Side-chain substitutions in a nanobody designed against a VapC toxin

The starting design was a nanobody modeled against a largely helical face of a VapC family toxin, from a type II toxin-antitoxin system of Methanobrevibacter. All structures and effects on binding described here were computed, and none was tested in the laboratory.

Target sequence: MKYFLDTTFIVALFVSNDQWHSQSLKVYNRIKNHELVISNLVIAETVTVLKNKLKTKDISEIYNNLGNIFRVIDDNLIFDEAMDIFTKYDSTISFFDAMYVAVSKKEGINEIVSFDSDFDKIDGIVRVH

Starting nanobody, numbered sequentially rather than by an antibody scheme: QVQLQESGGGLVQAGGSLRLSCAASGSTSNIATLGWYRQAPGKQRELVAHSLFFGTLDYADSVKGRFTISRDNAKNTVYLQMNSLKPEDTAVYYCNALTQNRNEPPYDYWGQGTQVTVSS

The nanobody's CDR2 laid Phe53 against target Ile69 and Phe54 among target Phe14, Glu61, Ile62 and Asn65. Binder Leu52 and CDR1's Thr33 leaned on target Tyr28, while binder His50 and Asp58 hydrogen-bonded to target Asn29. Framework Tyr37 and CDR3's Leu98 met target Lys32, and the rest of CDR3 reached toward target Asn33 and Asn68. Each candidate was made from, and compared with, the best design so far, called the baseline.

The first candidate, with serine in place of Arg102 and arginine in place of Pro106 in CDR3, ranked worse. Arg102 had hydrogen-bonded to the backbone of target Gly67 and Asn68, whereas serine held no lasting contact. Arg106 gave up proline's contact with target His34 but reached Leu36 and bonded to the target backbone at Lys32, Asn33 and Ile69. The pose also shifted, and neither substitution could be blamed alone.

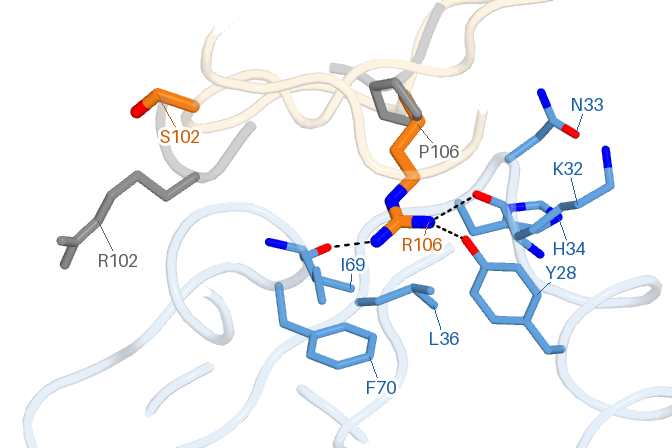
Serine in place of Arg102 and arginine in place of Pro106 near target Lys32, Asn33 and Ile69, with old side chains gray, new ones orange and target residues blue. Each close-up shows one of several predicted models, with close polar atoms joined by dashes; the text goes by what most predictions agree on, which may be fewer bonds.

Histidine in place of Arg102 ranked about the same, leaving the baseline unchanged. The ring rested on target Arg71 instead of Gly67 and Asn68, and binder Thr56 gained a hydrogen bond to the backbone of target Leu13. These gains may have offset the losses.

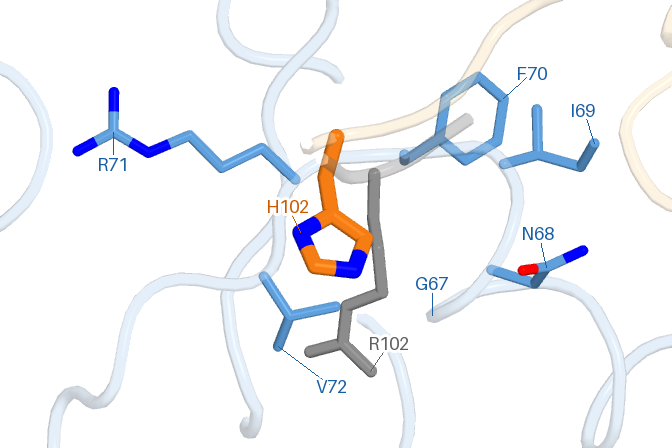
Histidine in place of Arg102, with target Gly67, Asn68 and Arg71.

With tryptophan in place of Phe53 in CDR2 and histidine in place of Asn101 in CDR3, the design ranked better. Tryptophan kept the contact with target Ile69 and extended to Phe14 and Asn65, although binder Phe54 let go of target Glu61 and Asn65. His101 formed a backbone-to-backbone hydrogen bond with target Ile69, which asparagine had only grazed. The broader ring plausibly covered more nonpolar surface, but either substitution could have helped. Both entered the baseline.

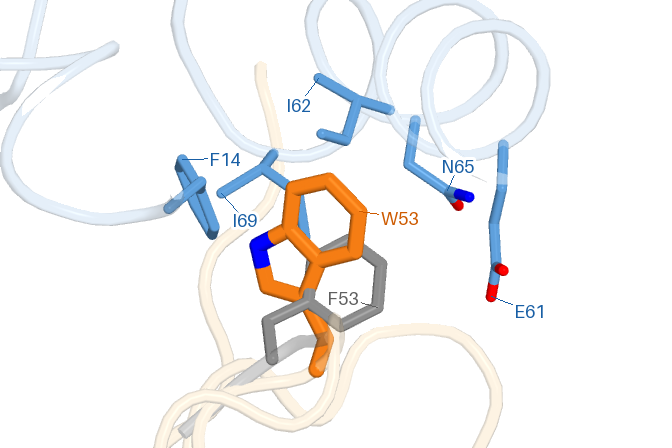
Tryptophan in place of Phe53, with target Phe14, Asn65 and Ile69.

Glutamate in place of Arg102 ranked worse. Arginine had lain against target Asn68 and shared a backbone hydrogen bond with it, while glutamate merely brushed that region. A negative charge may have been a poor fit near the target's backbone carbonyls.

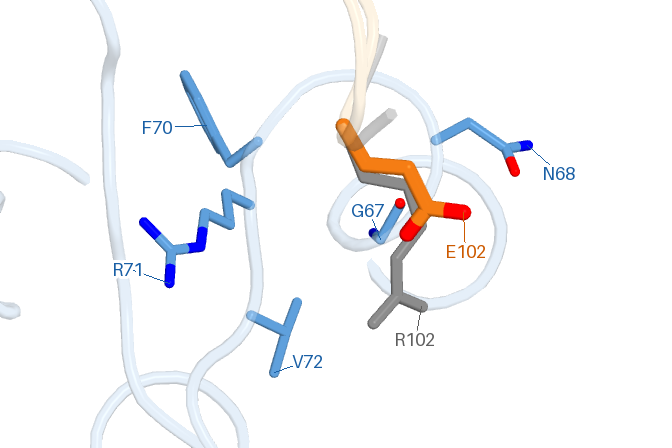
Glutamate in place of Arg102, with target Asn68, Phe70 and Arg71.

Threonine in place of Glu104 in CDR3 left the ranking essentially level and was not kept. Neither residue made a persistent contact with the target, which probably explained the indifference.

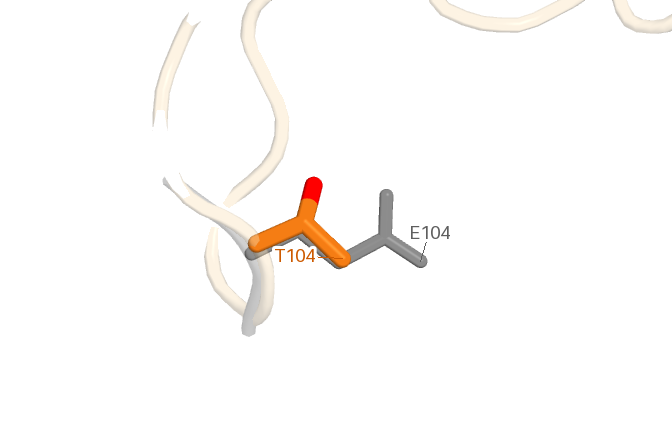
Threonine in place of Glu104, with no target residue near enough to show.

A candidate carrying arginine in place of Leu57 and isoleucine in place of Asp58, both in CDR2, ranked far worse. Leu57 had only skimmed target Leu25, whereas Asp58 had rested on it and hydrogen-bonded to target Asn29. The altered nanobody could not be placed reliably, so there were no new contacts to read. Isoleucine's side chain cannot make that bond, which offered one possible cause.

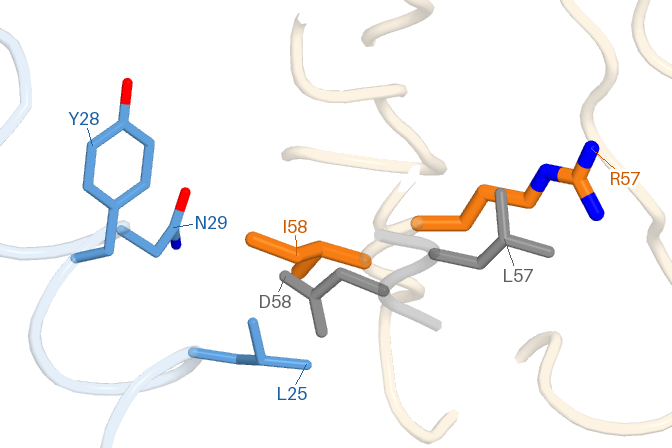
Arginine in place of Leu57 and isoleucine in place of Asp58, with target Leu25, Tyr28 and Asn29.

The design ranked worse with leucine in place of His101. The backbone bond to target Ile69 gave way to a glancing contact, and binder Gln100 stopped packing against target Tyr28. Leucine has the same backbone groups as histidine, so its effect was probably indirect, through the shape of the loop.

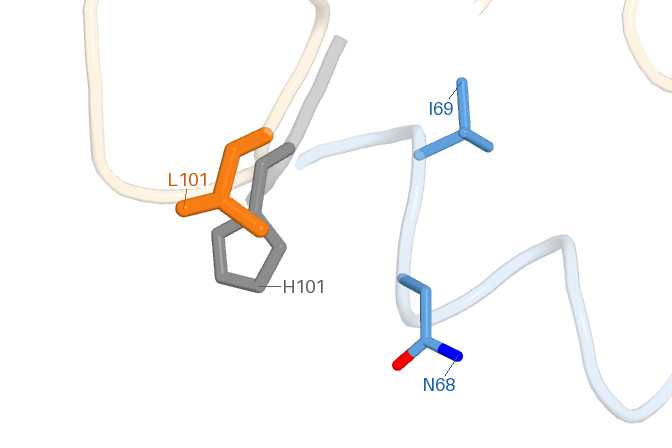
Leucine in place of His101, with target Asn68 and Ile69.

Isoleucine in place of Leu52 in CDR2 ranked better and joined Trp53 and His101 in the baseline. Both isomers leaned on target Tyr28, and the differences appeared elsewhere. Binder Phe54 gained contacts with target Glu61, Asn65 and Ile69, while Trp53 lost target Asn65 and Gln100 lost target Ile69. Isoleucine branches closer to the backbone, which may have seated the neighboring rings more favorably.

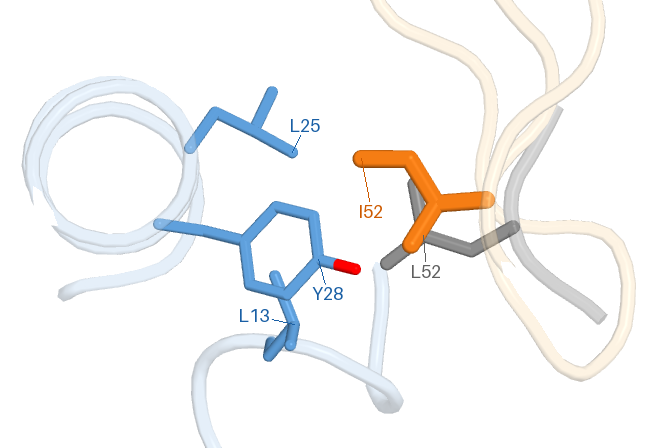
Isoleucine in place of Leu52, with target Leu13, Leu25 and Tyr28.

Valine in place of Trp53 ranked far worse. It still touched target Phe14 and Ile69, but so small a side chain presumably covered much less of them. CDR3 changed too, with Gln100 losing its hold on target Tyr28 and Arg102 its backbone bond to target Asn68.

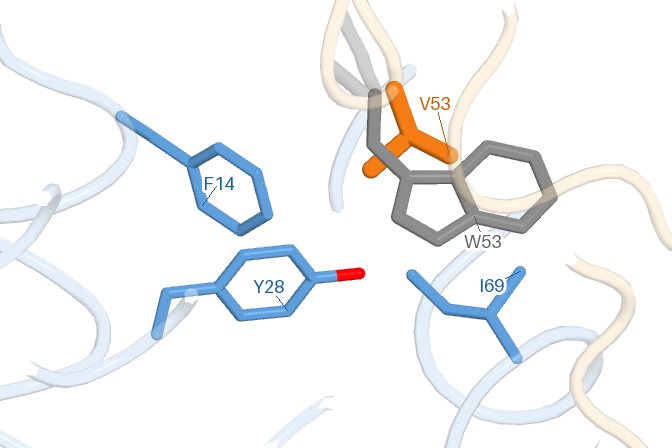
Valine in place of Trp53, with target Phe14, Tyr28 and Ile69.

Tyrosine in place of His101, together with arginine in place of Asp108 in CDR3, gave a candidate that ranked far worse. In this baseline His101 only grazed target Asn68 and Ile69, while Asp108 hydrogen-bonded to target Asn33. No trustworthy arrangement emerged for the candidate. Reversing a charge near target Lys32 could have been costly, though the tyrosine's share remained unknown.

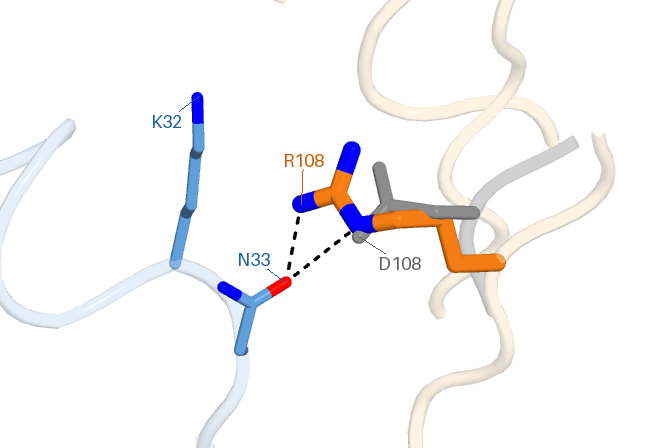
Arginine in place of Asp108, with target Lys32 and Asn33.

The next candidate had tryptophan in place of Phe54 and valine in place of Leu98, and it ranked far worse. Phe54 had nestled among target Phe14, Ile62 and their neighbors, and Leu98 had lain along target Lys32. The new complex was too uncertain to interpret. Tryptophan may have crowded its site, or valine may have fallen short of the lysine.

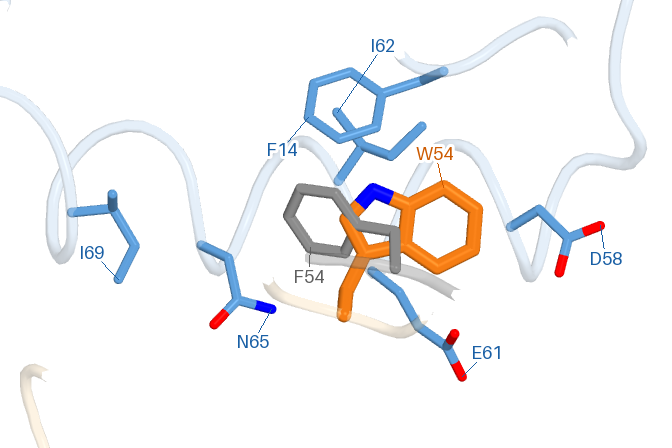
Tryptophan in place of Phe54, with target Phe14, Ile62 and Ile69.

With tryptophan in place of Thr56 in CDR2, the nanobody ranked far worse. In the baseline, threonine hydrogen-bonded to the backbone of target Leu13. Tryptophan traded that bond for packing against target Phe14 and His21, and binder Phe54 lost target Glu61, Ile62 and Ile69. The added bulk seemed to lever Phe54 out of position.

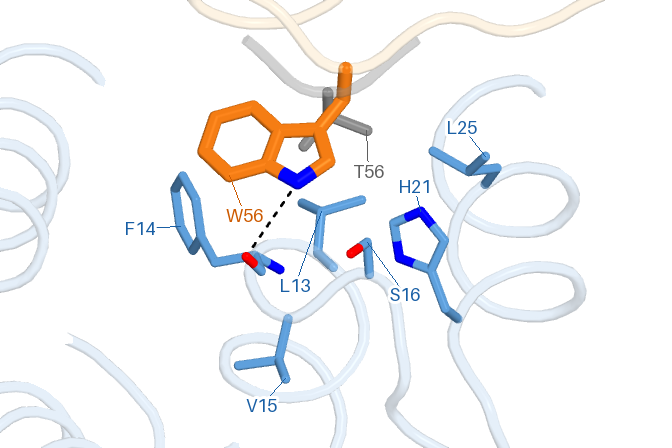
Tryptophan in place of Thr56, with target Leu13, Phe14 and His21.

Valine in place of the binder's Asp58 ranked far worse and left the nanobody without a dependable position on the target. Valine might have suited target Leu25, but its side chain could not replace aspartate's hydrogen bond to Asn29. Here a substitution at position 58 was sufficient on its own to cause a large drop.

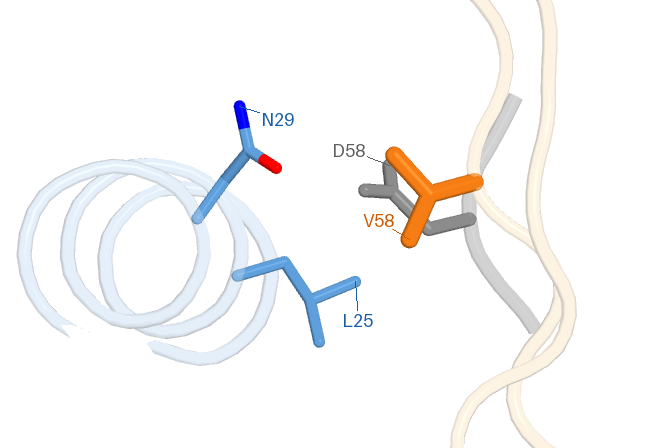
Valine in place of binder Asp58, with target Leu25 and Asn29.

Combining methionine in place of Phe54 with lysine in place of Asp58 ranked far worse, again without a credible model of the complex. The pair replaced the rigid ring beside target Phe14 with a flexible chain and reversed the charge beside target Asn29. Losing aspartate might have been enough, so methionine could not be judged separately.

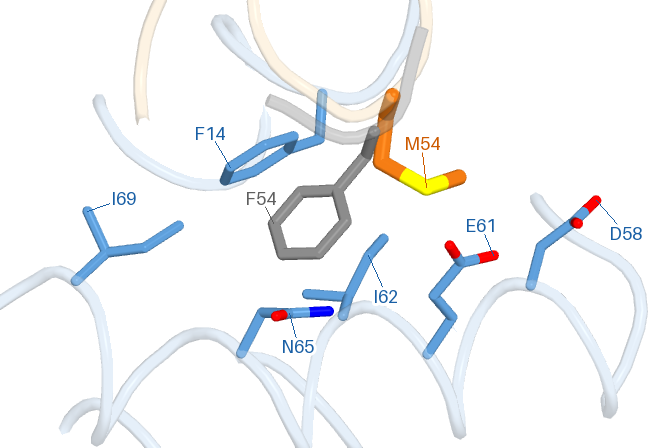
Methionine in place of Phe54, with target Phe14, Glu61 and Ile62.

Glutamate in place of Arg102, now on the baseline containing Ile52, ranked far worse. Here arginine had made backbone bonds with target Asn68 and Ile69 and rested against Asn68 and Phe70, while glutamate kept no stable contact. The penalty may have exceeded the earlier one because there was more to lose.

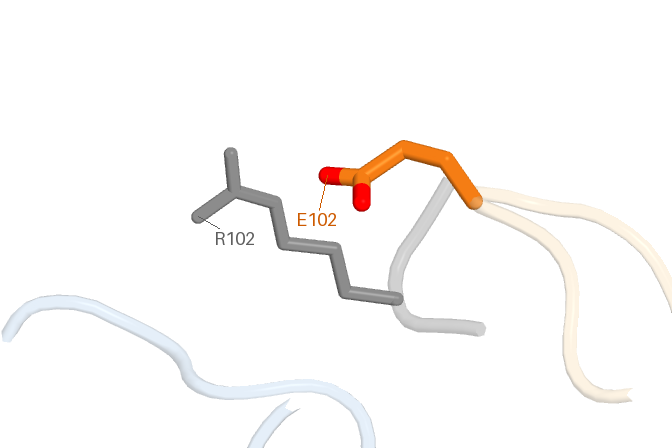
Glutamate in place of Arg102, with the old binder overlaid on the new pose and no target residue near enough to show.

A candidate with methionine in place of Ile52 and tyrosine in place of Phe54 ranked far worse. Methionine reached beyond target Tyr28 to Leu13 and Leu25. Tyrosine picked up the target's own Asp58 but lost its Asn65 and Ile69, and binder Arg102 lost its contacts with target Ile69 and Phe70. Either longer side chain could have disturbed the fit despite reaching new partners.

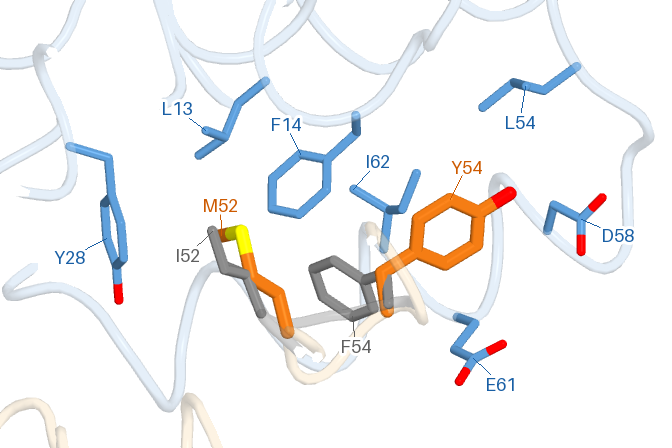
Methionine in place of Ile52 and tyrosine in place of Phe54, with target Leu13, Phe14, Tyr28 and Asp58.

Asparagine in place of Asp58, paired with phenylalanine in place of Leu98, ranked far worse. Packing against target Leu25 and Lys32 survived, but binder residues 58 and 50 both lost their hydrogen bonds to target Asn29, and Tyr37 lost its bond to target Lys32. Either the missing charge or the bulkier ring could have unsettled this polar network.

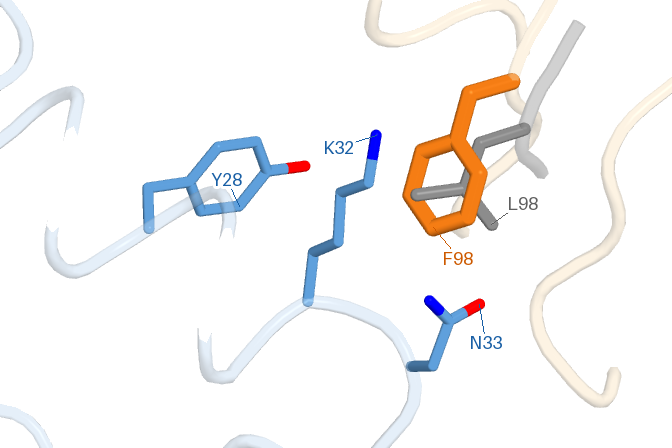
Phenylalanine in place of Leu98, with target Tyr28, Lys32 and Asn33.

The best design overall carried isoleucine in place of Leu52, tryptophan in place of Phe53 and histidine in place of Asn101. It ranked far better than the start, and its interface was predicted with confidence.

Final sequence: QVQLQESGGGLVQAGGSLRLSCAASGSTSNIATLGWYRQAPGKQRELVAHSIWFGTLDYADSVKGRFTISRDNAKNTVYLQMNSLKPEDTAVYYCNALTQHRNEPPYDYWGQGTQVTVSS

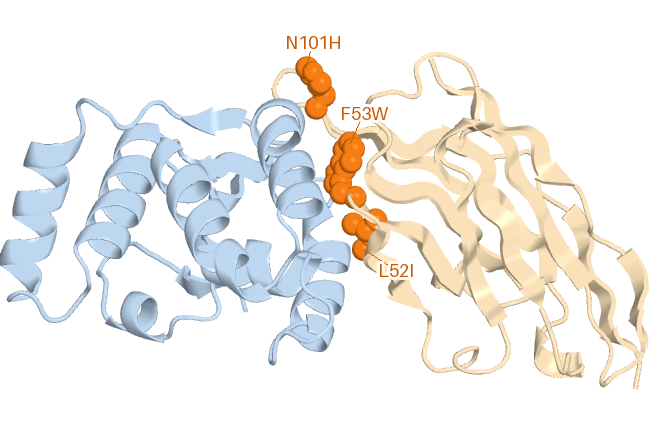
The final complex, with the target pale blue, the binder pale orange and side chains that differ from the start as orange spheres.

Against this target, the predictions favored a closely fitted nonpolar CDR2: branched Ile52 on target Tyr28, a broad aromatic at 53 across target Phe14 and Ile69, and Phe54 beside it against target Ile62. Around that core they favored small polar partners, with Thr56 bonding to the target backbone and Asp58 joining His50 at target Asn29. In CDR3 they preferred histidine to leucine at 101 and retained arginine at 102, where histidine was tolerated in the starting design. Support for binder Phe54, Leu98, Pro106 and Asp108 was less direct, since each was changed only in a pair. The predictions argued against shrinking position 53, adding bulk at 56, giving up aspartate at 58 or placing a negative charge at 102.